# Mutations in a minibinder against a Staphylococcus phage head closure protein

Target sequence: MAYHFNNRIKIVERVSSGPMPNSYEEKIIAEPWADIKTIQGNEYLGSGFKASEIPIRFIIRYREGINSKQRIKWKDLDFNIESVQNDNGLNRTLTIYGKAYK

Starting binder, 76 residues: SFPPIDEAMDLLLKMKPGSYRFEDKDGNTMFIDKNGDPMATLNGKVFNLALVVPASELMKILDRLAEEFVREVRSQ

The two are predicted to dock like this:
């Protein structure tokens, strides 16, 4: 399968940064090279996405520790991770479904 | 832990196209080609690392090659 791992992204997680309530900082979990796919065509039509939402698939090489509690930063956009899929269960690539808000 | 392949690709892509080649003791290589593509040779087969995930039997070789390459570049 051909990919385009030509975009560097940051996967981050919000962690407590001190004793005060609501005192948080952002920890970088990984900075993988990603193949980035916009959602188009029939996938977009059934989705229920609002015009203010930007749904994107990020394909990266397989790694442990990536989950939906984390976020992705790319091109000044911040994406919530909706799901993480181990493609075909092969431990070769992950497809991460992300959604940014305008 | 960060996979060494991502750091290896970052280092390769910052180099001038066609300017760098690393070779391990087994003849496996990591290099930036004249088109600016990050490349590896694994057991005689050539892969464009931006386009292809090698088959499972080559992944251990790639991980070790990438780790050695990163270590070599960082030590310079």
């Amino acid at each position: 399968m051909a990919y385009h791992f030509n975009n560097r992204i940051k996967i981050v997680e919000r962690v407590s940064s001190g004793p005060m309530p609501n005192s948080y900082e952002e920890k970088i979990i990984a900075e993988p090279w990603a193949d980035i796919k916009t959602i188009q065509g029939n996938e977009y039509l059934g989705s229920g996405f609002k015009a203010s939402e930007i749904p994107i698939r990020f394909i990266i090489r397989y790694r442990e520790g990536i989950n939906s509690k984390q976020r992705i930063k790319w091109k000044d956009l911040d994406f919530n991770i909706e799901s993480v899929q181990n493609d075909n269960g092969l431990n070769r690539t992950l497809t991460i479904y992300g959604k940014a808000y305008k | 832990s960060f996979p060494p392949i991502d750091e290896a690709m970052d280092l390769l892509l910052k180099m001038k196209p066609g300017s760098y080649r690393f070779e391990d003791k087994d003849g496996n290589t990591m290099f930036i080609d004249k088109n600016g593509d990050p490349m590896a040779t694994l057991n005689g087969k050539v892969f464009n690392l931006a386009l292809v995930v090698p088959a499972s039997e080559l992944m251990k070789i790639l991980d070790r090659l990438a780790e050695e390459f990163v270590r070599e570049v960082r030590s310079q």

The target was a Staphylococcus phage head closure protein, or possibly one domain of it. Its site combined strand residues, including Arg8, Trp33 and Arg61, with loops carrying Tyr3, Phe5, Arg63 and Arg92. The binder met this aromatic and basic surface with its N-terminal loop, its first helix and a loop around positions 49–53. All structures and binding effects described here were computed, not measured.

## Val53Ala

Binder Val53 lay against target Tyr3, Phe5 and Arg92, and its backbone hydrogen-bonded to that arginine. With alanine, predicted binding was essentially unchanged, so the starting design remained the current lead. Ala53 kept the aromatic contacts but lost Arg92, while small shifts elsewhere, such as binder Met59 reaching target Arg61, may have compensated.

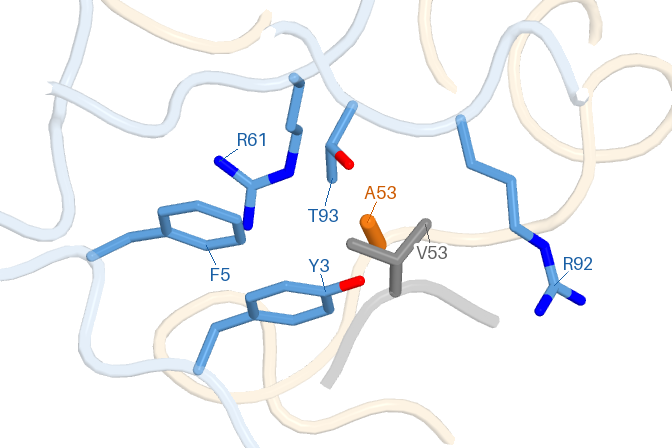
Val53Ala with target Tyr3, Phe5 and Arg92, showing the old side chain in gray, the new one in orange and target residues in blue. Each close-up shows one of several predicted models, with close polar atoms joined by dashes; the text goes by what most predictions agree on, which may be fewer bonds.

## Ser1Tyr

The binder's terminal serine only grazed target Arg63. Tyrosine made no appreciable difference to predicted binding and was not kept. It merely brushed target Ile29, probably burying too little surface to matter.

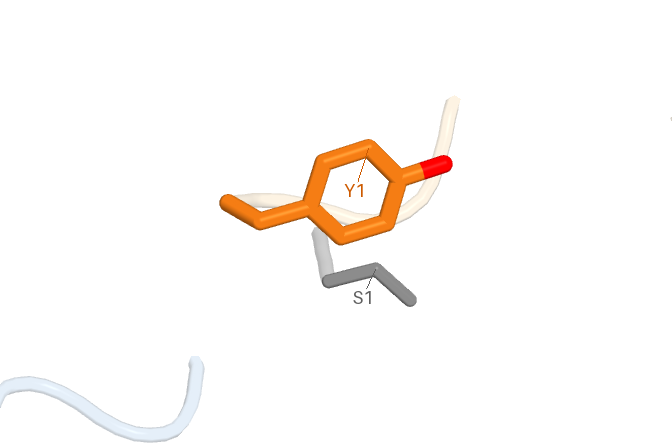
Ser1Tyr, with the old binder laid onto the new pose and no target residue close enough to draw.

## Ile5His

Ile5, in the binder's first helix, rested against target Arg61. The predicted effect of histidine was neutral, and isoleucine stayed. His5 met the same arginine, as binder Val53 and Met59 now did, suggesting that this contact did not require an aliphatic side chain.

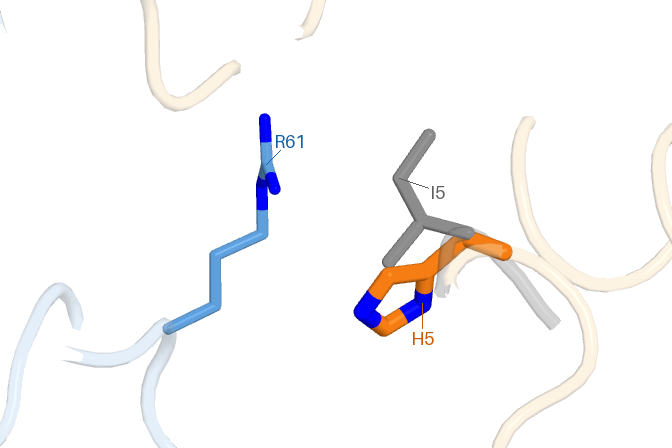
Ile5His beside target Arg61.

## Pro3Leu

In the binder's N-terminal loop, Pro3 sat against target Arg63. Leucine brought a large predicted gain, and this variant became the current lead. Leu3 had the same partner, so the contacts alone did not explain the gain. Leucine may have fitted the arginine's hydrocarbon stem better, or removing proline may have freed the backbone.

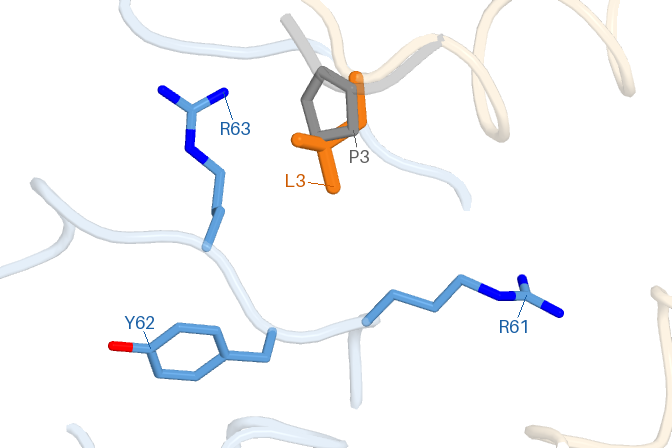
Pro3Leu with target Arg61, Tyr62 and Arg63.

## Ala50Leu + Leu51Gln + Val52Glu

Binder loop residues Ala50 and Leu51 formed backbone-to-backbone hydrogen bonds with target Phe5 and Tyr3, respectively, and the Val52 backbone bonded to target Arg61. Predicted binding improved, and all three mutations were carried forward.

Those bonds persisted, and Leu50 added a contact with target Asn6. Elsewhere, binder Val53 reached target Thr93, and binder Asp10 and Ser56 gained hydrogen bonds to target Trp33 and the Leu90 backbone. Extra packing, or an acid near the target's arginines, could have helped, but no mutation was tested alone.

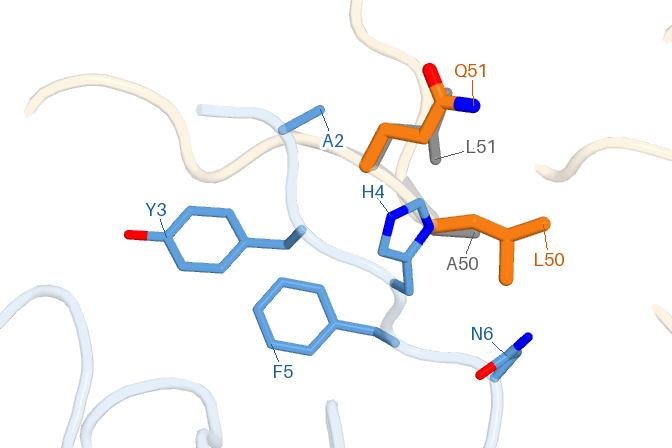
Ala50Leu and Leu51Gln along target residues Ala2 to Asn6.

## Leu3Arg

Binder Leu3 leaned on target Arg63. Changing it to arginine reduced predicted binding, so leucine was retained. Arg3 exchanged that packing for a hydrogen bond to the backbone of target Tyr62, and binder Asp10 lost its bond to target Trp33. A positive charge was probably unwelcome near target Arg61 and Arg63.

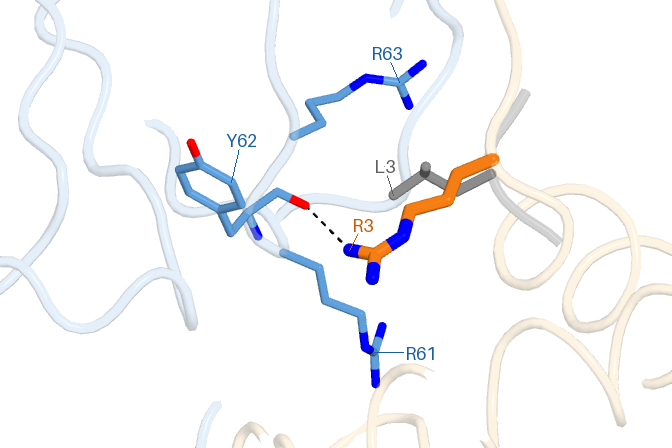
Leu3Arg with target Arg61, Tyr62 and Arg63.

## Leu3Ile + Asp6Val

Binder Leu3 touched target Arg63, while Asp6, in the first helix, lay against target Pro32 and Trp33 and hydrogen-bonded with the latter. The pair caused a large predicted loss and was dropped. No reliable bound arrangement emerged from which to read new contacts. Valine cannot make aspartate's side-chain hydrogen bond, though isoleucine's different branching may also have contributed.

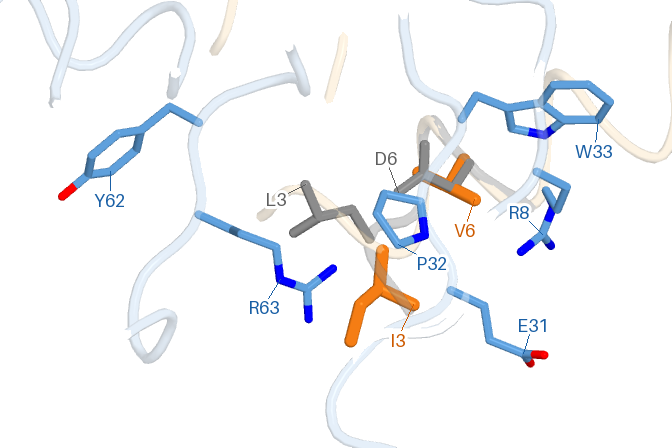
Leu3Ile + Asp6Val laid onto the earlier design's pose, with target Pro32, Trp33 and Arg63.

## Phe2Asp + Leu50Ala

Binder Phe2 contacted target Glu31, and binder Leu50 touched target Asn6 while pairing with the Phe5 backbone. The predicted effect was strongly negative, leaving the current lead in place. The binder could not be placed with confidence. Since alanine at position 50 had been compatible with earlier modelled complexes, an acid replacing a ring beside target Glu31 was the likelier cause, although it was not isolated.

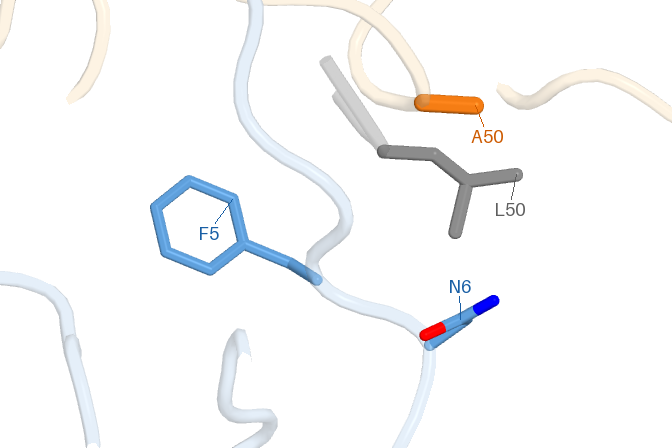
Leu50Ala laid onto the earlier design's pose, beside target Phe5 and Asn6.

## Asp10Glu + Ala55Ser

Asp10, in the binder's first helix, formed a salt bridge with target Arg8 and a hydrogen bond with Trp33; binder loop residue Ala55 scarcely reached target Arg92. Together the mutations gave a predicted gain and entered the current lead.

Glu10 kept the salt bridge and lay against target Trp33, while Ser55 remained peripheral. Binder Ser1 gained a hydrogen bond to the target Glu64 backbone, binder Met59 met target Arg92, and binder Asp6 traded some contact with target Trp33 for Glu31. Glutamate's longer reach may have allowed this resettling, but a role for serine could not be excluded.

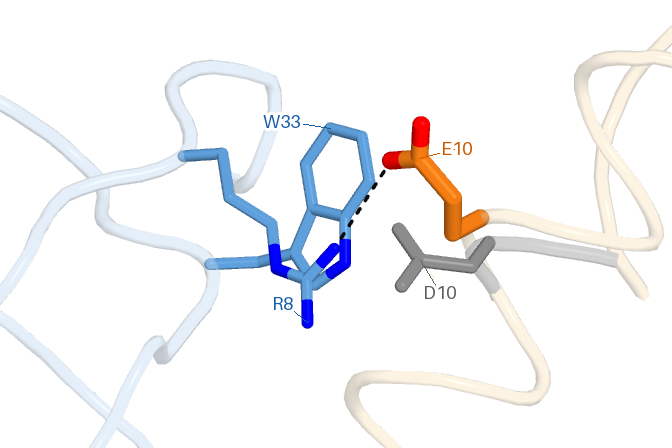
Asp10Glu with target Arg8 and Trp33.

## Leu3Trp + Leu49Asp + Gln51Lys

Binder Leu3 rested on target Arg63, and the backbones of Leu49 and Gln51 bonded to target Arg61 and Tyr3. Predicted binding was greatly reduced, and the variant was set aside. Without a dependable model of the complex, the cause remained open: tryptophan's bulk, the loss of a hydrophobic loop residue and an added positive charge were all plausible.

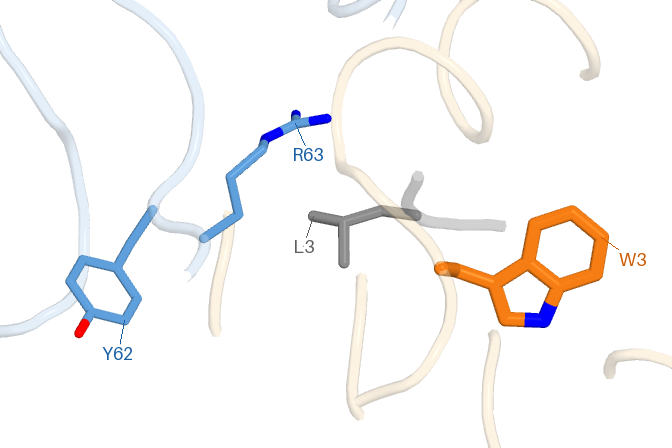
Leu3Trp laid onto the earlier design's pose, with target Tyr62 and Arg63.

## Met9Tyr

From the binder's first helix, Met9 pressed against target Trp33. Tyrosine left predicted binding about the same and was not adopted. Tyr9 kept that contact, touched target Phe5 and hydrogen-bonded to its backbone, while binder Leu50 reached target His4 and Phe5. Why these additions brought no benefit was unclear.

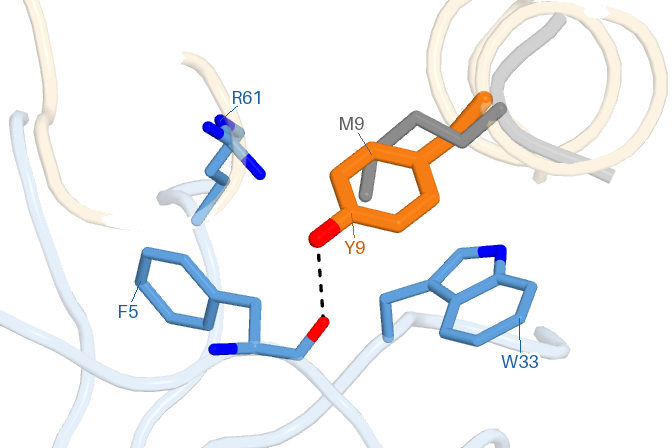
Met9Tyr with target Phe5, Trp33 and Arg61.

## Asp6Tyr

In the current lead, binder Asp6 touched target Glu31 and Pro32, bonded through its backbone to Trp33 and formed a salt bridge with Arg63. Tyrosine produced a large predicted loss, so aspartate stayed. The bound position became uncertain. This mutation alone was sufficient, probably because it removed the charge pairing, crowded a space suited to a small residue, or both.

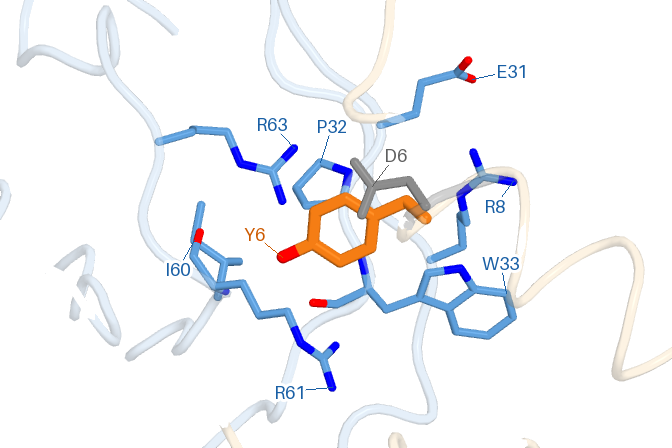
Asp6Tyr laid onto the earlier design's pose, with target Glu31, Pro32, Trp33 and Arg63.

## Leu13Tyr + Leu49Gln

Leu13, in the binder's first helix, touched target Trp33, and the binder's Leu49 backbone bonded to target Arg61. This variant had a strongly negative predicted effect and was discarded.

Both new residues kept those contacts, so the local interactions did not explain the result. Farther away, binder Ser1 lost its bond to target Glu64, binder Phe2 left target Ile29, and binder Asp6 shifted from target Glu31 toward Trp33. Either mutation might have altered how the N-terminal segment sat.

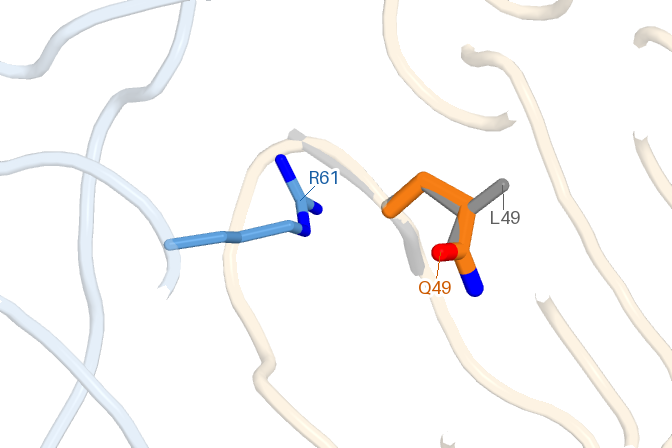
Leu49Gln beside target Arg61.

## Pro54Gln

The backbone of binder loop residue Pro54 hydrogen-bonded to target Arg92. Predicted binding was reduced with glutamine, and proline was kept. That bond survived, but the preceding loop rearranged: binder Gln51 lost its backbone pairing with target Tyr3 and took over Glu52's bond to target Arg61. Binder Val53 also left target Tyr3. Proline's rigidity had probably held the loop in register.

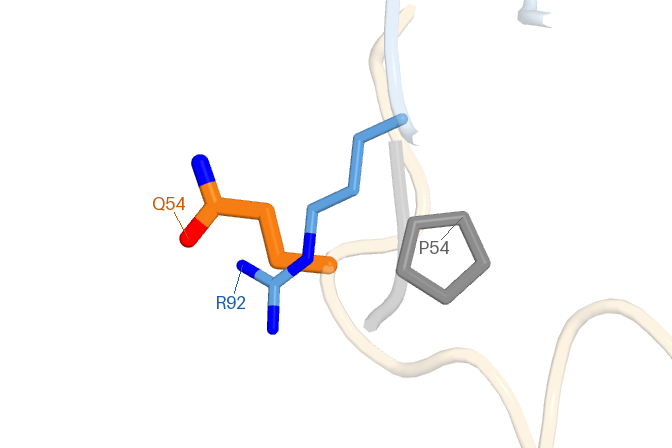
Pro54Gln beside target Arg92.

## Asp6Val + Leu49Trp + Met59Glu

Binder Asp6 paired with target Arg63, the Leu49 backbone bonded to target Arg61, and Met59, in the binder's second helix, lay against target Arg92. A large predicted loss followed, and none of the mutations was retained. The complex was too uncertain to interpret. Losing Asp6 was a plausible cause given the earlier variants, though the other mutations could have contributed.

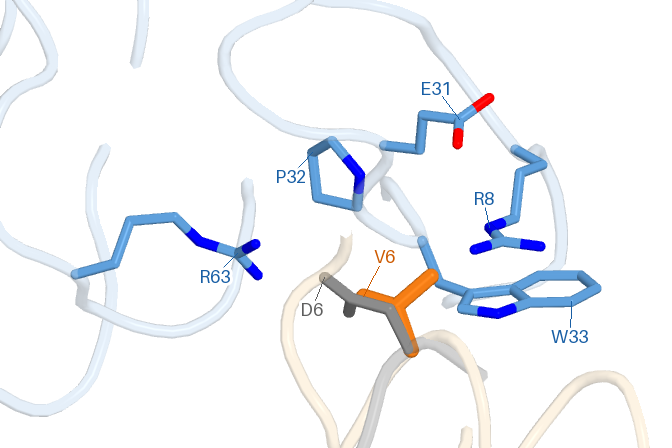
Asp6Val laid onto the earlier design's pose, with target Glu31, Pro32, Trp33 and Arg63.

## Ser1His + Phe2Trp + Gln51Met

By now, binder Ser1 formed hydrogen bonds with target Ile29, Arg63 and Glu64, and Phe2 lay along target Ile28 to Glu31. Binder Gln51 paired with the target Tyr3 backbone. Predicted binding was sharply reduced, and the current lead stood. No trustworthy placement was obtained. Larger rings may have disrupted the closely fitted N-terminus, but their effects could not be separated from that of Gln51Met.

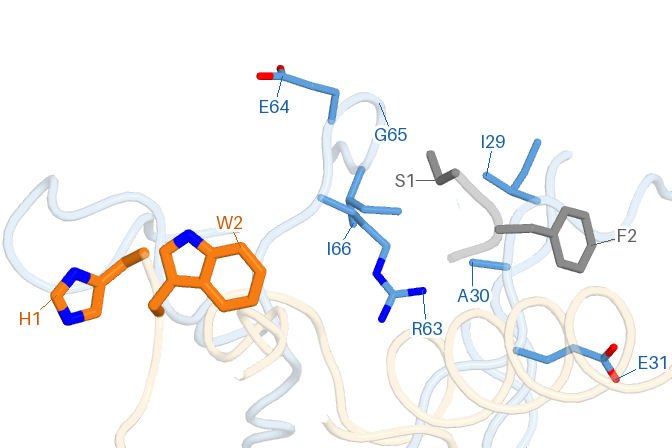
Ser1His and Phe2Trp laid onto the earlier design's pose, with target Ile29, Glu31, Arg63 and Glu64.

## The resulting design

The best design overall carried Pro3Leu + Asp10Glu + Ala50Leu + Leu51Gln + Val52Glu + Ala55Ser. Its predicted binding was greatly improved over the start, and its interface was modelled with confidence.

Final sequence: SFLPIDEAMELLLKMKPGSYRFEDKDGNTMFIDKNGDPMATLNGKVFNLLQEVPSSELMKILDRLAEEFVREVRSQ

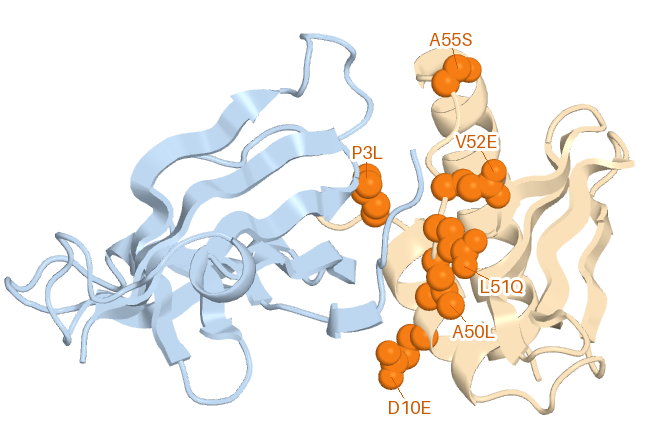
The whole final complex, with the target in pale blue, the binder in pale orange and side chains that differ from the start as orange spheres.

## What the predictions favored

Near target Arg63, the predictions favored leucine at binder position 3 over proline or arginine, and a small acid at position 6. Around target Trp33, they favored a helix presenting methionine or tyrosine at position 9, Leu13, and an acid at position 10 to pair with target Arg8. Glutamate was preferred there, although it was tested only alongside Ala55Ser.

Binder loop 49–54 held target Tyr3, Phe5, Arg61 and Arg92 mainly through backbone hydrogen bonds, so its shape, supported by Pro54, appeared important. In the starting design, position 53 tolerated alanine and position 5 tolerated histidine.

The clearest things to avoid were arginine at binder position 3, tyrosine at 6 and glutamine at 54. Every variant that replaced Phe2 or Leu49 also showed a large predicted loss, always in combination with other mutations, so the predictions more tentatively favored keeping both hydrophobic residues.